The starting design is a 125-residue nanobody modelled against a 2Fe-2S ferredoxin-type domain-containing protein from Chitinophagaceae. Every structure and every effect on binding described here comes from computation, not experiment.

Target: MYQIKVKFEQVGRSPVVLHQVAASQSLLDICLDNGIELQHKCGASCACSTCHLYVVTGMAFLSGITSREEDFIERAENPRPESRLGCQCTLLPGTGELEIMVPDQQQFVQEEEGILL

Starting nanobody: QVQLVETGGGLVQAGGSLRLSCAASGRDSSRIAMAWFRQAPGTEREFVALIFYGGNILYADSVKGRFVISRDNDKNMAYLQMNSLKSEDTAIYYCGASKYNSYFGYYEREKYDYWGQGTQVTVSS

This is the structural model for those sequences.
Amino acid sequence: MYQIKVKFEQVGRSPVVLHQVAASQSLLDICLDNGIELQHKCGASCACSTCHLYVVTGMAFLSGITSREEDFIERAENPRPESRLGCQCTLLPGTGELEIMVPDQQQFVQEEEGILL
Amino acid sequence: QVQLVETGGGLVQAGGSLRLSCAASGRDSSRIAMAWFRQAPGTEREFVALIFYGGNILYADSVKGRFVISRDNDKNMAYLQMNSLKSEDTAIYYCGASKYNSYFGYYEREKYDYWGQGTQVTVSS
């Protein structure tokens, strides 16, 4: 079981701490199941960069990054060494604590397929 | 289609405890967020607590530290343990549910698509 602290770049949004998070789930699924907005226009198929987030601590608890994921990260706004795609980050078996940061996401049109406010 | 059934209401003395249950069923009841609202006579239905499918929890300020929400995903049940009850907790308690919930709009009753029939909680002094 994991603890995950979710921070937000968007001003005015307080951090959310998720407790007892089960392994073998993607960070995208964890966010969506807990009411945390994260874009995912490619349906979690690693074909876009919209589920981009930063792993502040705990990268060792996540499935390894691939060259395909790195290519899409380079297309994200403000990529960093701690950048991952949430749909490609699966919690490995074990326990630990992670801290992630959700980038400020500008939304001109709400077109998310079924996971929106 | 989601059907919600509340149980556990009743009469209790101030300072006492009561546990409400909400059973969710129906074709669209998987992975739903479940909430409790309450309505006293002459008032609007107000938010009490919410638990997401993933376990994230939110409380109204008026019940923090006294009420505990929980869920059993295998049974599709939500529970509200109400402790240190006060007369102002007297209300009809409604279970609400939504498939599409947001952490930032949770207190609005319009964000919930399904409602139970409610269960009366009466706290006597």

Numbering runs sequentially along each chain, without an antibody scheme. The binder sits over the target's helical D33 and N34 and the loop residue G35. CDR1 offers a salt bridge to D33, CDR2 meets all three residues and L18 on a strand, and CDR3 reaches G35, V16 and R13. Each mutant is built on the template, the best design so far. Substitutions are always in the binder, and the residues they contact are the target's.

In CDR2, F52 rests against N34 and G35, and Y53 against D33. True or false: F52→T/Y53→S is predicted to cost binding. True, and heavily. The mutant cannot be placed reliably on the target. Two small hydroxyl side chains probably cannot replace the surface of two rings, though their effects are not separable here.

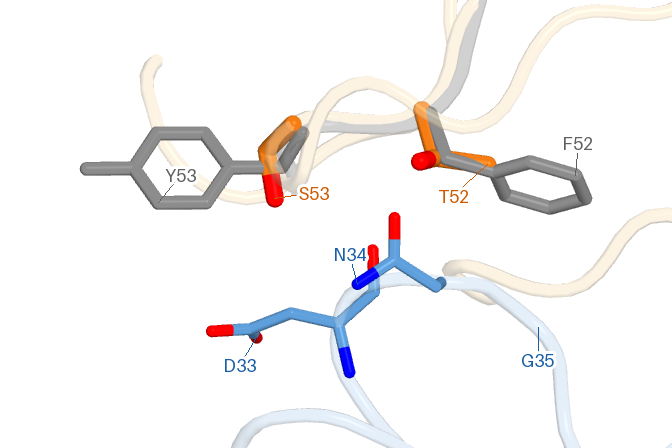
F52→T/Y53→S overlaid on the template's pose by target D33, N34 and G35, with old side chains gray, new ones orange and target residues blue. The close-ups each come from a single predicted structure, whose polar contacts are dashed; the text goes by what most predictions agree on, which may be fewer bonds.

In CDR3, Y103 touches V16 and hydrogen-bonds to G35 backbone to backbone, while F104 lies against R13. Is Y103→I/F104→P predicted to be harmful or helpful? Helpful, and it becomes the template. Neither new residue holds a lasting contact, but the binder repositions, and its N101 now meets L32 and forms a backbone bond with G35. The gain may come from that rearrangement.

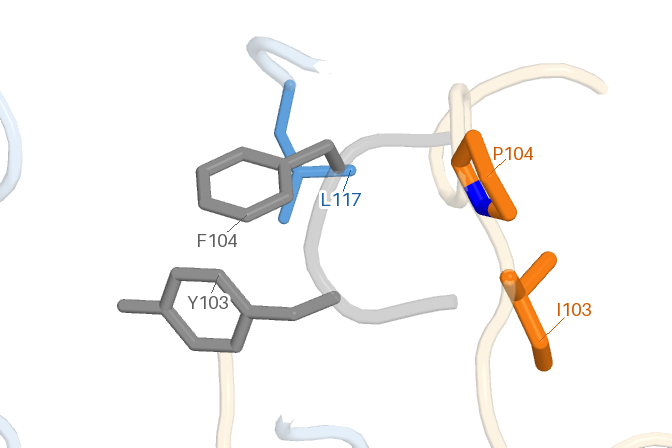
Y103→I/F104→P near target L117, with the old binder overlaid on the new pose.

Neither Y100 nor P104 in CDR3 consistently touches the target. Is the Y100→R/P104→F mutant a worse binder in the model? No, it is better, and both substitutions carry forward. R100 makes no regular contact, while the restored F104 returns to R13, plausibly because a ring suits arginine's flat side chain. The binder moves again: N101 gives up its new contacts, I103 nestles against G35 and takes over the backbone bond, and Y53 gains a backbone bond to D33.

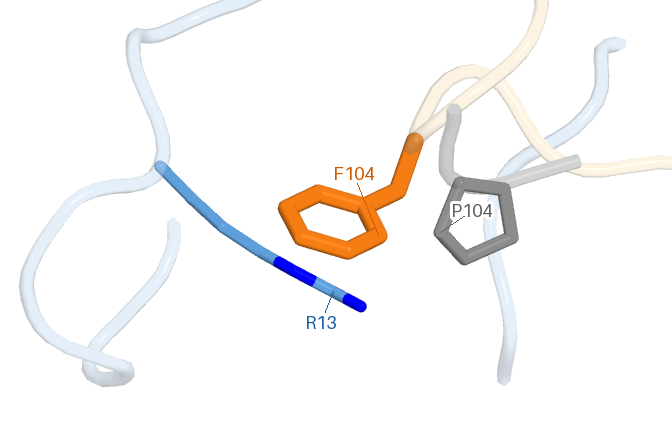
P104→F beside target R13, with the old binder overlaid on the new pose.

F52 covers N34 and G35, while CDR2's N56 touches L18 and N34 and hydrogen-bonds with N34 through both side chain and backbone. True or false: F52→I/N56→S should favor binding. False; it is predicted to disfavor binding strongly. No dependable pose emerges. Serine may be too short for asparagine's bonds, and branched isoleucine a poor stand-in for a flat ring.

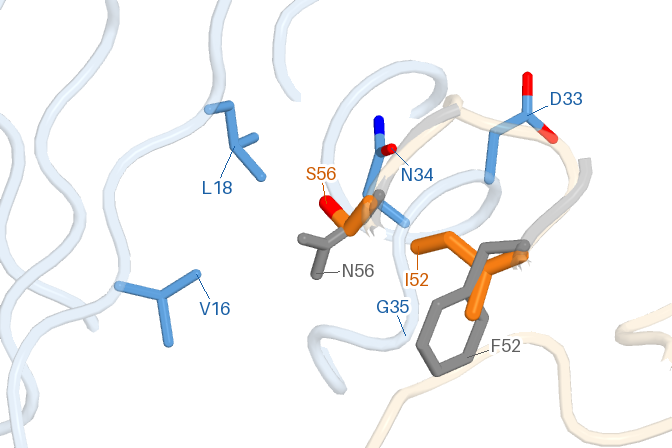
F52→I/N56→S overlaid on the template's pose, with target V16, L18, D33, N34 and G35.

I103 now lies against F8 and G35, and R109 in CDR3 has no regular partner. Does I103→Y/R109→E reduce predicted affinity? Yes, it seems to. Y103 keeps the G35 contact and backbone bond but misses F8, and E109 stays unengaged. Losing the nonpolar contact may matter, but so may the charge reversal.

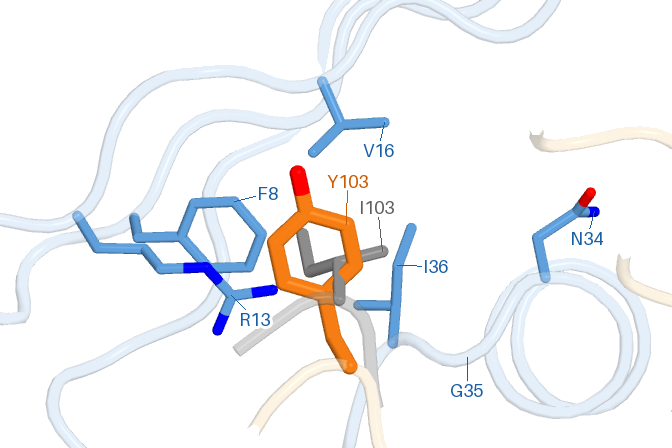
I103→Y among target F8, R13, V16, N34, G35 and I36.

F52 lies on N34 and G35, and Y53 both leans on D33 and bonds to its backbone. True or false: F52→Y/Y53→A would cost some modelled binding. True. Y52 preserves the old contacts and the binder's F104 picks up F8, but A53 only grazes D33. That makes the missing ring at 53 the likelier cause.

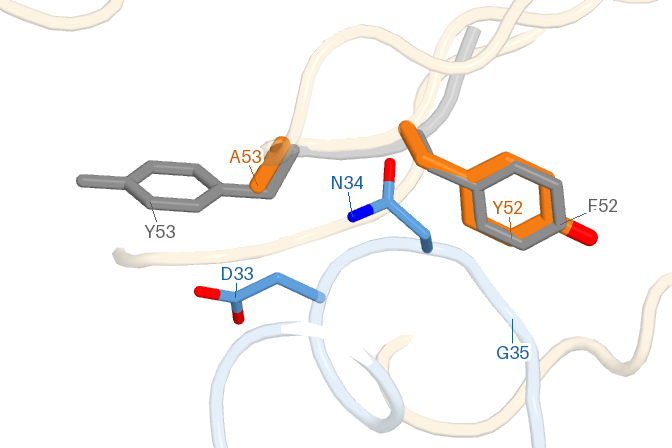
F52→Y/Y53→A beside target D33, N34 and G35.

N101 in CDR3 just brushes L32 and G35. Is N101→L expected to harm or help the complex? It helps, giving a new template. Leucine itself only skims G35, but the binder's F104 now reaches F8. The benefit may be indirect, with the loop settling so that two aromatic rings meet.

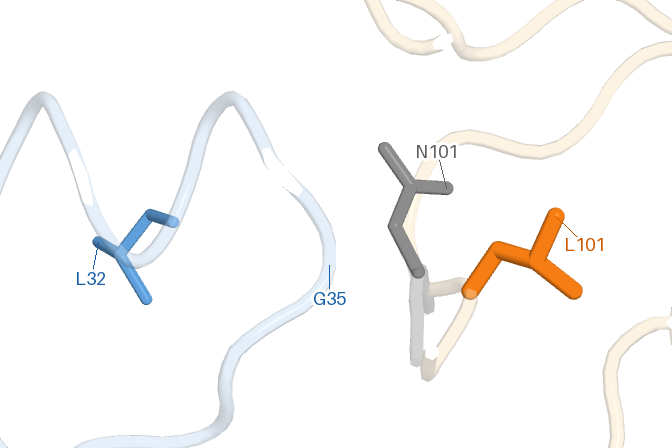
N101→L near target L32 and G35.

Y53 holds D33 by packing and a backbone bond, and nearby G55 lightly touches N34. Does Y53→K/G55→D make a worse binder in the model? Yes, far worse. Its position on the target becomes uncertain. Lysine might seem a natural partner for D33, but the mutant also loses a ring, gives up glycine's flexibility and adds a negative charge near that acidic residue.

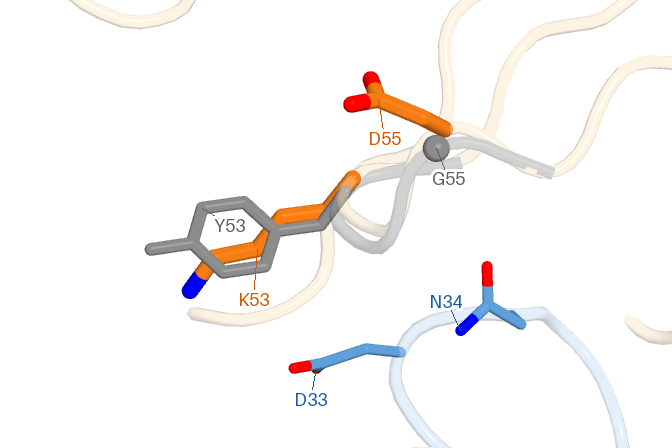
Y53→K/G55→D beside target D33 and N34.

G54 in CDR2 bonds backbone to backbone with D33, and N56 engages N34 and L18. True or false: predictions favor G54→H/N56→Q over the template. False; they disfavor it sharply, and no trustworthy complex forms. So close an approach may leave no room for histidine, and glutamine's extra carbon could misplace the amide.

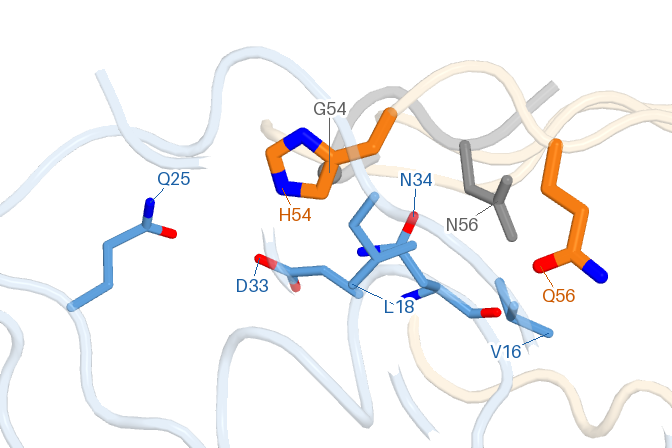
G54→H/N56→Q with target V16, L18, Q25, D33 and N34.

R31 in CDR1 forms the salt bridge with D33, while L58, at the end of CDR2, makes no stable contact. Does R31→H/L58→Y lower the computed affinity? No, it seems to rise, and the template takes both substitutions. H31 hydrogen-bonds to D33, and Y58 just reaches V16. The salt bridge appears replaceable, although these modest contacts do not reveal which substitution helps.

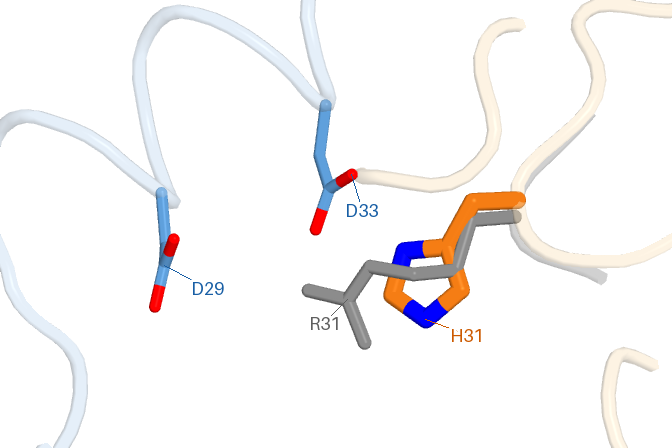
R31→H beside target D29 and D33.

The rings of F52 and Y53 still span D33 to G35. True or false: F52→P/Y53→F should cost binding. True, the predicted loss is large. The model finds no convincing placement. Phenylalanine keeps the ring at 53, so suspicion falls on proline, which removes the ring at 52 and constrains the backbone.

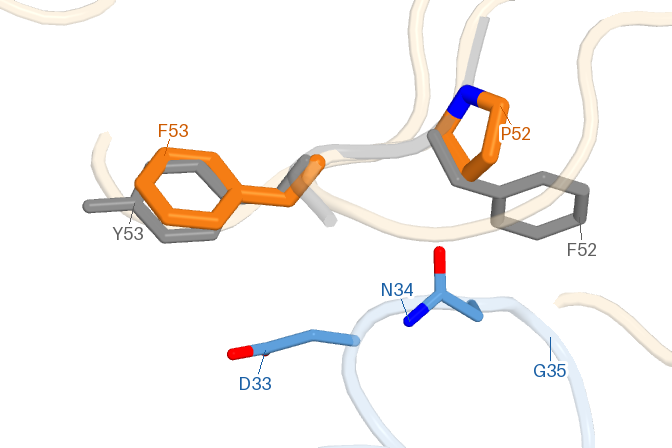
F52→P/Y53→F overlaid on the template's pose by target D33, N34 and G35.

F52 and N56 share N34, with G35 and L18 as their other respective partners. Is F52→I/N56→T harmful or helpful in the model? Very harmful, again leaving the pose unresolved. Threonine fares like serine, perhaps because neither replaces the amide, but both mutants carry I52, which could be enough to explain the loss.

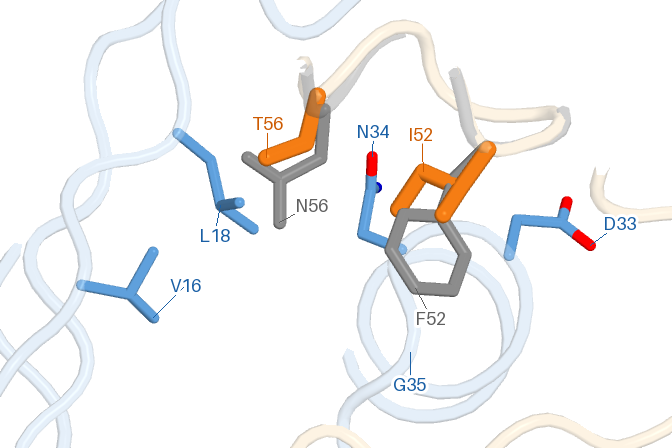
F52→I/N56→T overlaid on the template's pose, with target V16, L18, D33, N34 and G35.

G54 has its backbone bond to D33, and S102 in CDR3 makes glancing contact with G35. Is G54→K/S102→H predicted to bind worse than the template? Yes, much worse, with no well-defined binding position. Both mutants that enlarge G54 fare badly, consistent with crowding, though each has a second substitution.

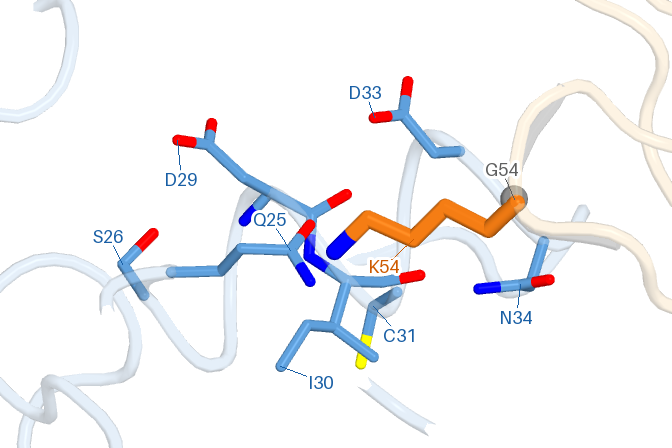
G54→K overlaid on the template's pose, with target Q25, S26, D29, I30, C31, D33 and N34.

Y53 leans on D33 and bonds to its backbone. True or false: Y53→Q alone would favor modelled binding. False; it would disfavor it. Glutamine hardly meets D33, and the backbone bond disappears. This single substitution shows that tyrosine matters, probably because its ring both covers D33 and steadies the loop.

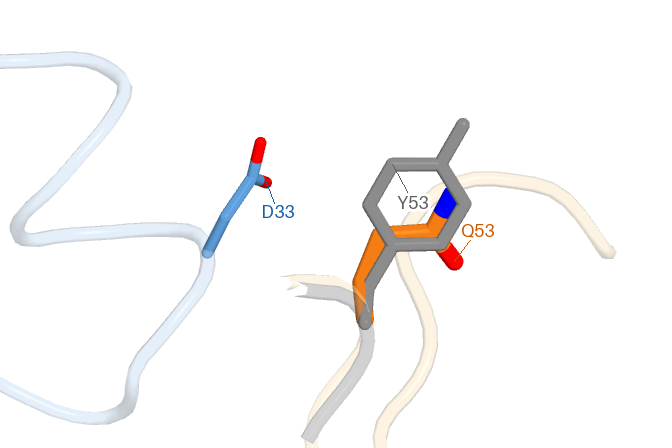
Y53→Q beside target D33.

F52 supplies a ring against N34 and G35, and N56 an amide beside N34 and L18. Does exchanging those chemistries, with F52→N/N56→Y, reduce expected affinity? Yes, it seems to fall steeply. The mutant finds no reliable seat, suggesting that ring and amide each suit their own place.

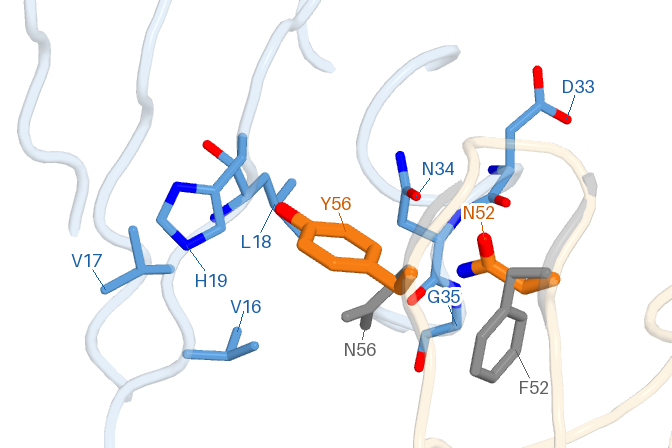
F52→N/N56→Y overlaid on the template's pose, with target V16, V17, L18, H19, D33, N34 and G35.

Y53 engages D33, while I103 now touches F8, V16 and G35 and keeps its backbone bond. True or false: Y53→S/I103→H is predicted to lose binding. True, by a wide margin. Yet S53 bonds to D33's backbone, and H103 retains isoleucine's contacts, adding I36 and hydrogen bonds to R13 and G35. These gains perhaps cannot offset losing the ring at 53 and the contact between the binder's F104 and F8.

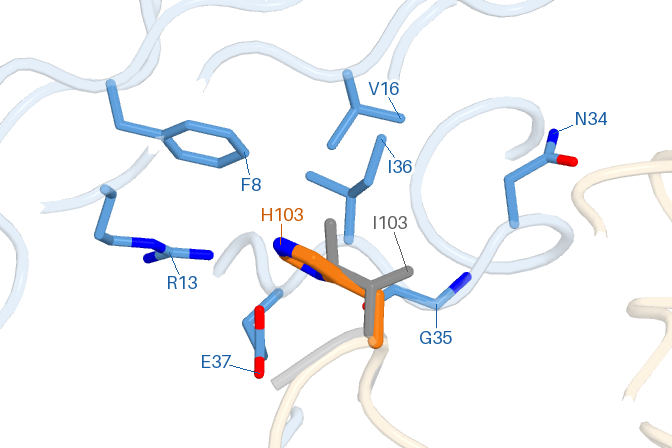
I103→H among target F8, R13, V16, N34, G35, I36 and E37.

I103 fits against F8, V16 and G35. Is I103→Y by itself, restoring the starting residue, computed to be harmful or helpful? Strongly harmful. Tyrosine keeps those partners and the backbone bond and adds R13 and I36, but the binder's F104 loses F8. The larger ring may disturb its neighbor's fit, so touching more of the target need not help.

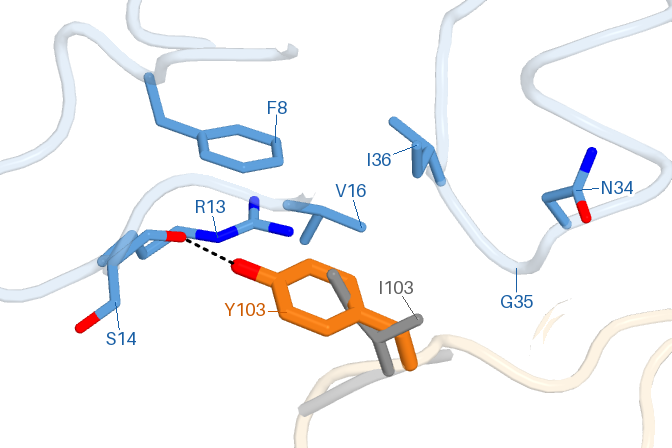
I103→Y among target F8, R13, S14, V16, N34, G35 and I36.

L101 skims G35, while I103 bonds to it and touches F8 and V16. Is the L101→S/I103→M mutant worse at binding in the model? Yes, far worse. The binder shifts, S101 meets L32, and M103 holds G35 and gains I36 but leaves F8 and V16. The binder's F104 loses F8 too, so abandoning this nonpolar patch is a plausible cause.

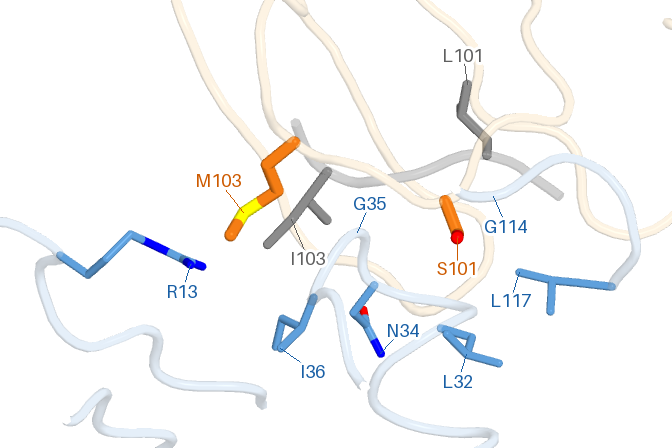
L101→S/I103→M with target R13, L32, N34, G35, I36, G114 and L117.

The best design overall carries R31→H/L58→Y/Y100→R/N101→L/Y103→I. It is predicted to bind far better than the start, with moderate confidence in its interface.

Final nanobody: QVQLVETGGGLVQAGGSLRLSCAASGRDSSHIAMAWFRQAPGTEREFVALIFYGGNIYYADSVKGRFVISRDNDKNMAYLQMNSLKSEDTAIYYCGASKRLSIFGYYEREKYDYWGQGTQVTVSS

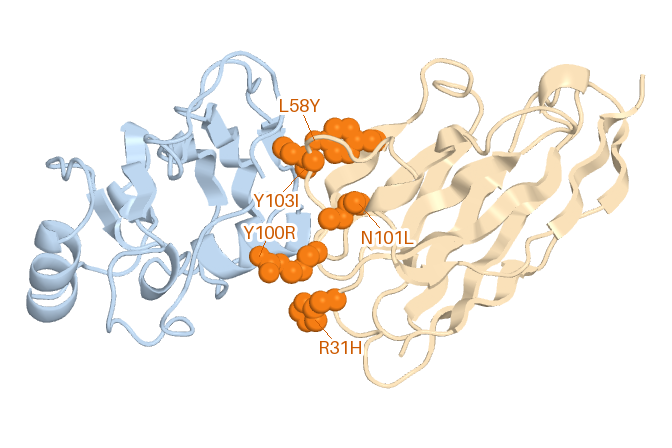
The whole final complex, with the target pale blue, the binder pale orange and side chains that differ from the start as orange spheres.

For this target, the predictions favor a binder that closely follows D33, N34 and G35, largely through backbone hydrogen bonds. In CDR2, that means an aromatic ring at 52, tyrosine at 53, glycines at 54 and 55, and asparagine at 56. Only the preference at 53 is tested alone; the rest come from paired substitutions. At 31, histidine can serve D33 in place of arginine.

The target's F8 and V16 appear to want compact nonpolar packing, supplied by isoleucine at 103, with phenylalanine at 104 spanning F8 and R13. Leucine is favored over asparagine at 101, while R100 and Y58 arrive in improved mutants without proof of their own benefit. The predictions argue against removing the CDR2 rings, enlarging its glycines, replacing N56, or putting a ring at 103 that gains contacts while F104 loses its hold on the target's F8.